Researcher: The target is competence protein TfoX from Bacteroidota, possibly a single domain of it: MEELSKLPNIGKTLAEKLVLIGIENASQLRNTGTENVFIRLKTVDKDACINMLCAIEGAILGIRWHDLEKVRKEELKAFFRMTNIS

The starting binder is a nanobody, with residues numbered sequentially along each chain: QVQLQESGGGLVQAGGSLRLSCTASGRTDIIFTMGWFRQAPGKEREFVATVRLLFGTTDYADSVKGRFTISRDNAKNTVYLQMNSLKPEDTAVYYCAAGKRFSSTRPEYYNYWGQGTQVTVSS

Modelled complex:
């Protein structure tokens, strides 16, 4: 939890939710990947939002979420919409 | 961690059809997307088709749209590429790829690759 909070974009609340779904450190976060992590996050937080999705991606890359490449950000938005249809 | 095994390549006349298969094994729980790329001699590897494992949605390169169909059998961890109305310009080594991203047409974002299978379309 504390290690996760040292990553960019990840505050205490998000770190706690990540631990709840079995993601305890940066290595586990990176190995699981943004899309799969978010799918798990939705099982414990049905209100998980696009900002949390982008936060996870930025944390994996070691950058602030608003610095995400435009193409990747649009890809994540499309993914997010798909997760909300079902 | 993930191994990909391709099959189904070969020689076919223009206008013909082939079906490629790719089976994933190992840590398949971390794969989000599987797809096909191809590389002709002297050219860079190019995107052909992709399918998202969870959603079943697909994307195709414009050059193959309407002729190629990608599909997945989740129970077998296998994807297929049905290639119809083949043209000589489809001649290439076809590579199965697997990645952790929702959508990616760029080969550098795929983490796992098969060995490649030769498809040759004669005129």
């Amino acid at each position: 939890m504390e290690e996760l909070s040292k990553l960019p974009n990840i505050g205490k609340t998000l770190a706690e939710k990540l631990v709840l779904i079995g993601i305890e450190n940066a290595s586990q976060l990176r190995n699981t990947g943004t899309e799969n992590v978010f799918i798990r996050l939705k099982t414990v937080d049905k209100d998980a939002c696009i900002n949390m999705l982008c936060a996870i991606e930025g944390a994996i890359l070691g950058i602030r979420w608003h610095d995400l490449e435009k193409v990747r950000k649009e890809e994540l938005k499309a993914f997010f919409r798909m997760t909300n249809i079902s | 961690q993930v191994q990909l095994q391709e099959s189904g390549g070969g020689l076919v006349q223009a206008g013909g059809s082939l079906r490629l298969s790719c089976t994933a094994s190992g840590r398949t729980d971390i794969i989000f997307t599987m797809g096909w790329f191809r590389q002709a001699p002297g050219k860079e590897r190019e995107f052909v088709a992709t399918v998202r494992l969870l959603f079943g949605t697909t994307d195709y390169a414009d050059s193959v749209k309407g002729r190629f169909t990608i599909s997945r059998d989740n129970a077998k961890n296998t994807v297929y590429l049905q290639m119809n109305s083949l043209k000589p310009e489809d001649t290439a080594v076809y590579y199965c790829a697997a990645g952790k991203r929702f959508s990616s047409t760029r080969p550098e974002y795929y983490n796992y690759w098969g060995q490649g299978t030769q498809v040759t379309v004669s005129s």

Modeller: Every structure here, and every verdict on whether binding rises, falls or holds, is computed rather than measured.

Researcher: Say we engineer R101Y and F102K into the binder's CDR3. Predicted gain, loss, or no real change in binding?

Modeller: A large predicted loss, with no reliable placement of the binder. Originally, R101 forms a salt bridge with target E75, while F102 nestles against target E35, A78, F79 and M82. Tyrosine removes the charge, and lysine brings one to a mostly hydrophobic patch. Either could be responsible.

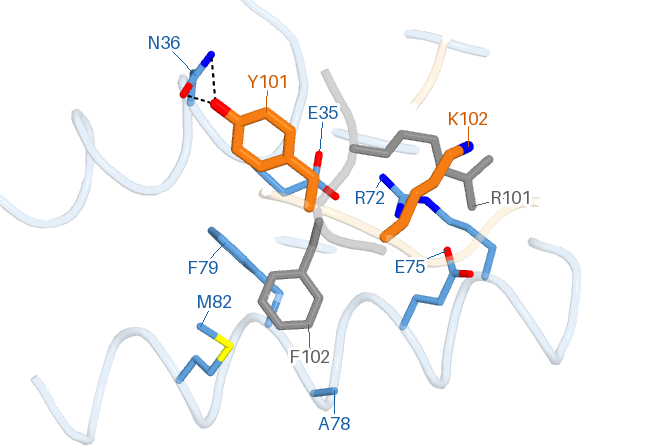
F102K and R101Y near target E35, R72, E75 and F79, with old side chains gray, new ones orange and target residues blue. Here and below, any dashes link polar atoms that lie close in one sampled model; the text follows the consensus of the predictions, so the two can differ.

Researcher: Do D29G and F102L weaken the modelled interaction?

Modeller: Yes, severely, and the binding mode becomes uncertain. D29 in CDR1 only grazes target N36, though glycine could loosen that loop. Leucine keeps position 102 hydrophobic but may cover the patch less well than a flat ring.

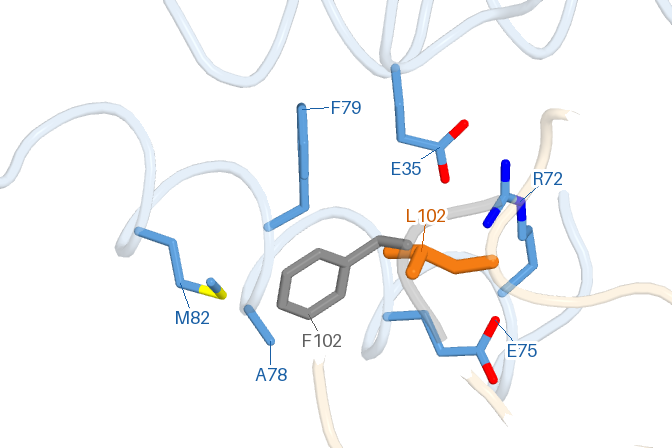
F102L beside target E35, A78, F79 and M82.

Researcher: Describe the change in predicted affinity from L54F and F55L in CDR2.

Modeller: Predicted affinity falls, and no dependable complex emerges. L54 rests on target I39, and F55 on target F79, M82 and T83. The swap preserves hydrophobic character, which suggests that shape matters at one or both sites.

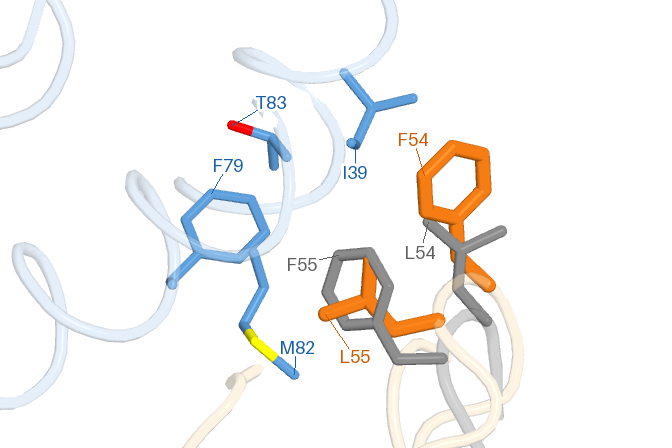
F55L and L54F near target I39, F79, M82 and T83.

Researcher: Suppose we pair R101Y with S103G. Gain, loss, or no real change?

Modeller: A large predicted loss, leaving the binder's position unresolved. Both original residues engage target E75: R101 through its charge, S103 through packing and a backbone hydrogen bond. Tyrosine cannot form the salt bridge, and glycine may make the loop too flexible.

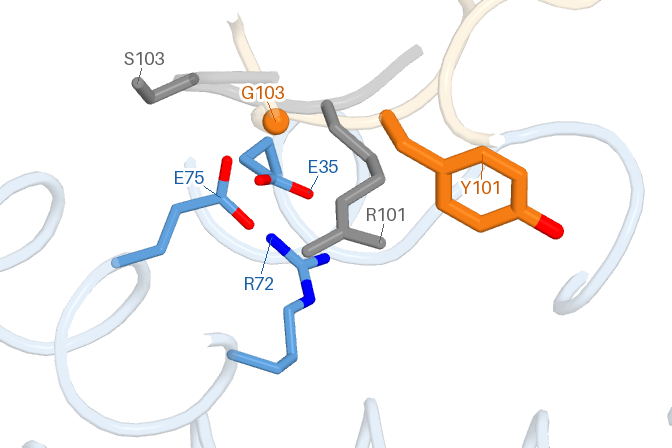
R101Y and S103G overlaid on the earlier pose, near target E35, R72 and E75.

Researcher: Do K100S and F102L weaken the interaction?

Modeller: Yes, the prediction is much weaker, with no trustworthy pose. K100 in CDR3 hydrogen-bonds to the backbone of target N31, which serine is probably too short to reach. The ring at binder position 102 also goes, so the causes cannot be separated.

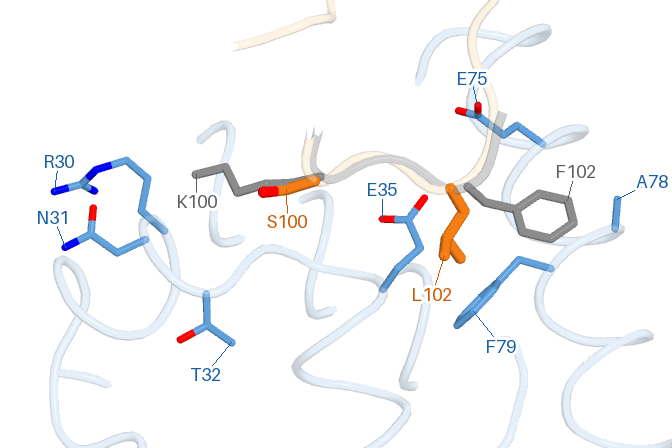
F102L and K100S overlaid on the earlier pose, near target N31, E35 and F79.

Researcher: How does predicted affinity respond to K100P and T105R?

Modeller: It falls steeply, and the docking is unclear. Proline lacks the amine that can bond to target N31, and it constrains the CDR3 backbone. T105 has no lasting contact with the target, so the contacts say little about arginine there.

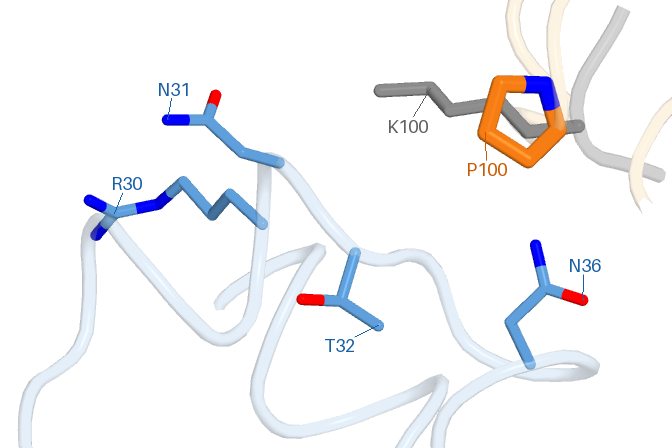
K100P near target R30, N31, T32 and N36.

Researcher: Say we introduce D29L and R101L. Gain, loss, or no real change?

Modeller: A large predicted loss, without a credible bound arrangement. D29 is peripheral, whereas R101 pairs with target E75 and lies against target R72 despite their like charges. Leucine could offer packing but no salt bridge, a plausible cost.

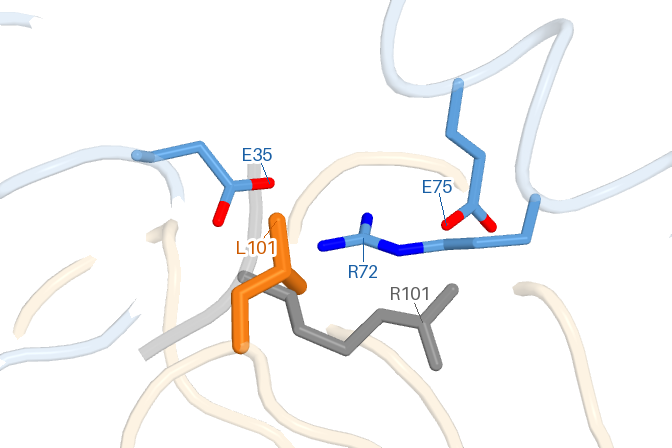
R101L beside target E35, R72 and E75.

Researcher: Do K100P and R101I weaken the interaction?

Modeller: Yes, greatly in the prediction, and the binder finds no definite position. These replacements remove the side chains that reach target N31 and E75. Long, positively charged residues probably suit this polar surface better.

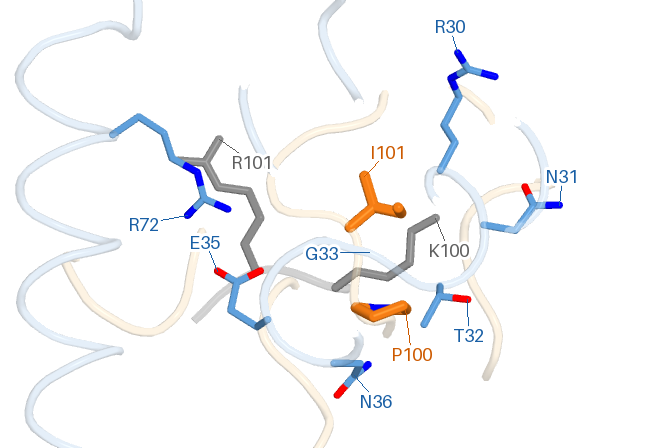
K100P and R101I near target N31, E35 and R72.

Researcher: Describe the change in predicted affinity from I30L and F32I in CDR1.

Modeller: Predicted affinity rises, and this becomes the working design. L30 keeps the backbone hydrogen bond to target N36 and adds packing against target T32 and N36. I32 still touches target E35 but exchanges target F79 for N36, while binder L54 eases away from target I39. A closer fit around N36 may outweigh those losses, though neither replacement is isolated.

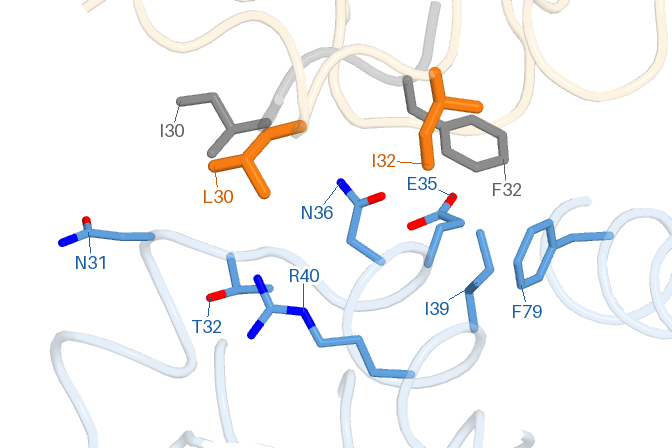
I30L and F32I near target T32, E35, N36 and F79.

Researcher: Say we add F102Y and Y109E to that design. Gain, loss, or no real change?

Modeller: A large predicted loss, with the pose in doubt. Tyrosine retains the ring that meets target A78, F79 and M82, adding only a hydroxyl. Y109 in CDR3 makes no consistent target contact, so the contacts do not explain this result.

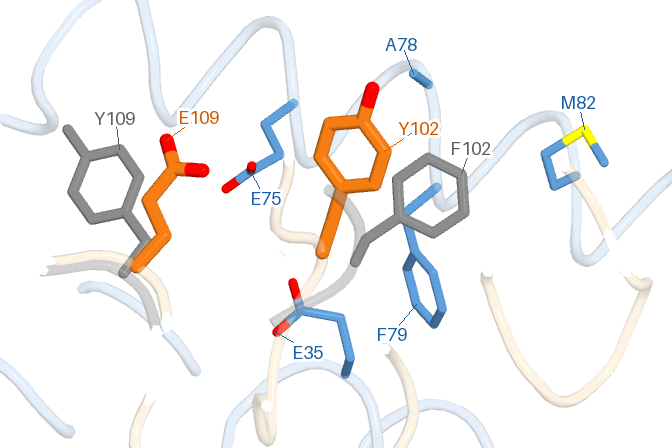
F102Y and Y109E overlaid on the earlier pose, near target E35, A78, F79 and M82.

Researcher: Do I31L and F102Y weaken the interaction?

Modeller: Yes, predicted binding drops sharply, again without a reliable complex. I31 in CDR1 has no stable target contact, and both replacements are conservative. The shared tyrosine invites suspicion, but each time another change accompanies it.

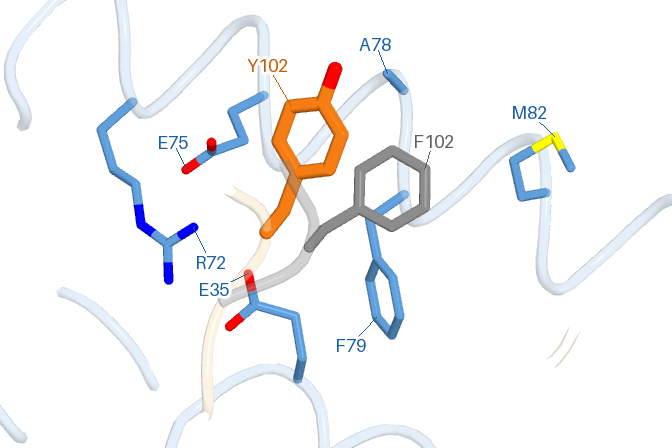
F102Y overlaid on the earlier pose, near target E35, E75, F79 and M82.

Researcher: What happens to predicted affinity with I32P and L54T?

Modeller: It falls a long way, and the placement is uncertain. I32 sits against target E35 and N36, where proline could distort CDR1. L54 now just brushes target I39, and threonine offers it less hydrophobic surface.

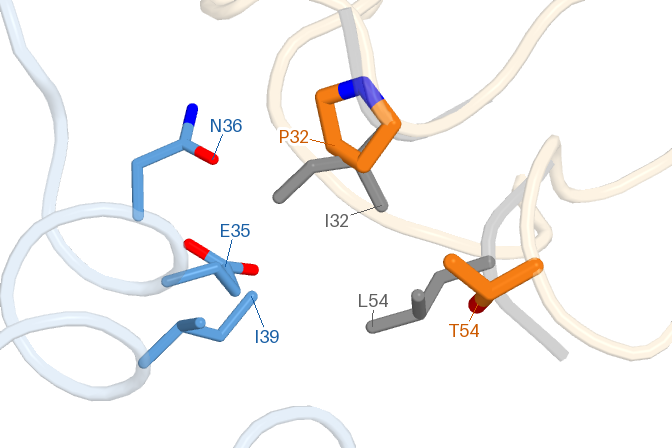
I32P and L54T overlaid on the earlier pose, near target E35, N36 and I39.

Researcher: Suppose we combine T57N in CDR2 with F102Y. Gain, loss, or no real change?

Modeller: A predicted gain, and both enter the working design. N57, like the threonine, only skims target M82. Y102 keeps the backbone hydrogen bond to target E35 and the packing on target E35, A78, F79 and M82. These unchanged contacts leave the gain unexplained, but tyrosine evidently can fit, depending on its companions.

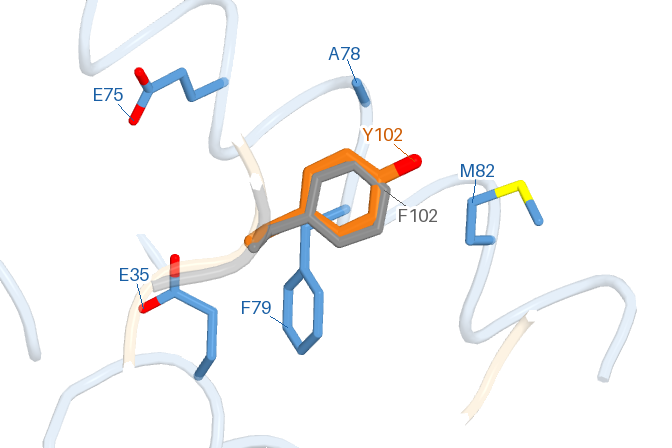
F102Y beside target E35, A78, F79 and M82.

Researcher: Do I31L and S103T weaken the interaction?

Modeller: No, the modelled interaction tightens, and both are carried forward. In the preceding design S103 only leans on target E75, whereas T103 hydrogen-bonds to it. Threonine's branching may steady that geometry. L31 still has no regular target contact, but an indirect contribution remains possible.

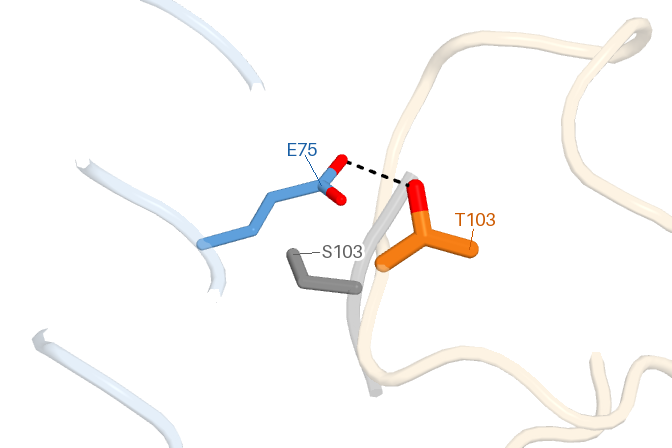
S103T beside target E75.

Researcher: Describe the change in predicted affinity from L54M and Y102K.

Modeller: Predicted affinity falls heavily, with no convincing pose. L54 is back against target I39 in the working design, and methionine is a more flexible substitute. Lysine at binder position 102 seems the likelier problem, since it replaces the ring lying on target A78, F79 and M82.

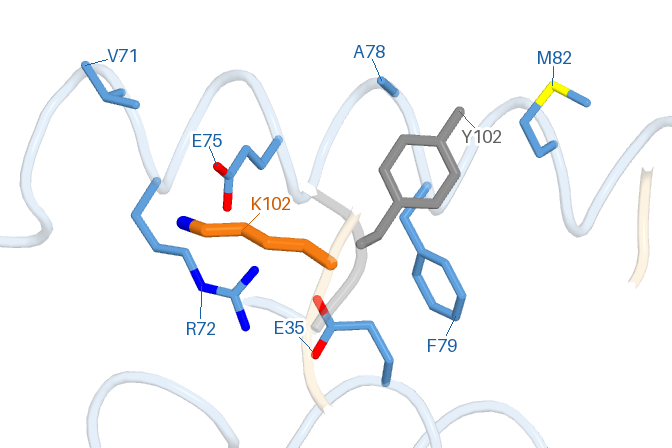
Y102K overlaid on the earlier pose, near target E35, A78, F79 and M82.

Researcher: Say we make the reversions Y102F and T103S. Gain, loss, or no real change?

Modeller: A predicted loss. F102 makes the same contacts as tyrosine, but S103 merely touches target E75 where threonine forms a hydrogen bond. That points toward position 103, although the replacements come together.

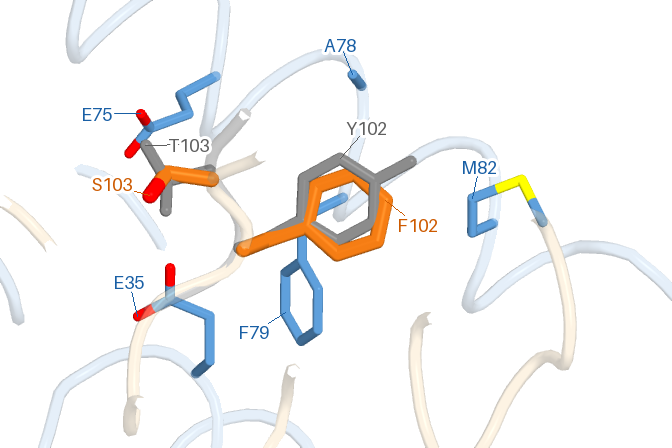
Y102F and T103S near target E35, E75, F79 and M82.

Researcher: Do K100D and R101H weaken the interaction?

Modeller: Yes, by a wide predicted margin, and the binding mode is unresolved. Aspartate cannot take over lysine's donor role toward the backbone of target N31. Histidine, shorter and mostly neutral, is probably a poor substitute in the salt bridge with target E75.

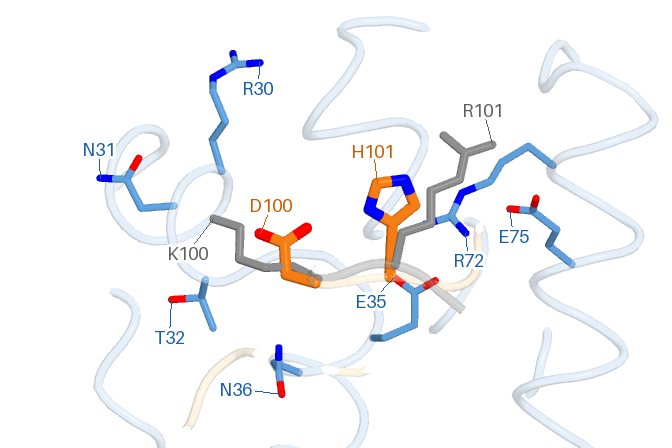
R101H and K100D overlaid on the earlier pose, near target N31, E35, R72 and E75.

Researcher: Which design comes out best overall?

Modeller: The one carrying I30L, I31L, F32I, T57N, F102Y and S103T. It is predicted to bind far better than the start, with a confidently modelled interface.

Its sequence is: QVQLQESGGGLVQAGGSLRLSCTASGRTDLLITMGWFRQAPGKEREFVATVRLLFGNTDYADSVKGRFTISRDNAKNTVYLQMNSLKPEDTAVYYCAAGKRYTSTRPEYYNYWGQGTQVTVSS

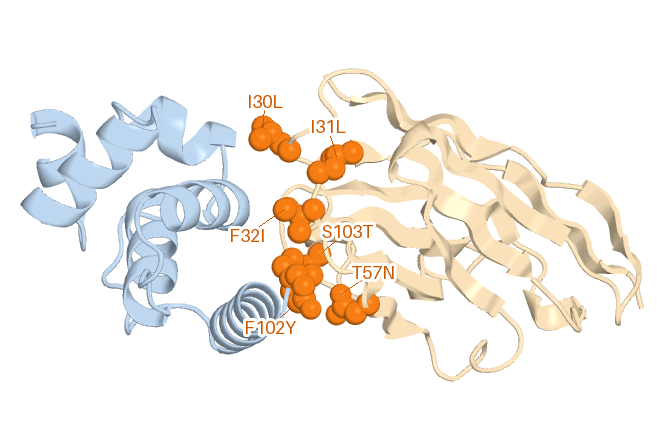
The whole final complex, with the target pale blue, the binder pale orange and side chains that differ from the start as orange spheres.

Researcher: What does this target want from a binder?

Modeller: The predictions favor a CDR3 that combines polar anchors with an aromatic ring. Binder K100 reaches the backbone of target N31, R101 pairs with target E75, and T103 hydrogen-bonds to that same glutamate. Binder Y102 covers target A78, F79 and M82 while its backbone bonds to target E35.

Around that core, they favor aliphatic L30 and I32 against target N36, L54 on target I39, and aromatic F55 on target F79, M82 and T83. Binder N57 touches target M82, though its benefit is unclear.

The changes to avoid are losing the positive charge at binder position 100 or 101, putting leucine or lysine at 102, proline at 32 or 100, and swapping the residues at 54 and 55. Every step pairs two replacements, so these preferences are inferences from combinations.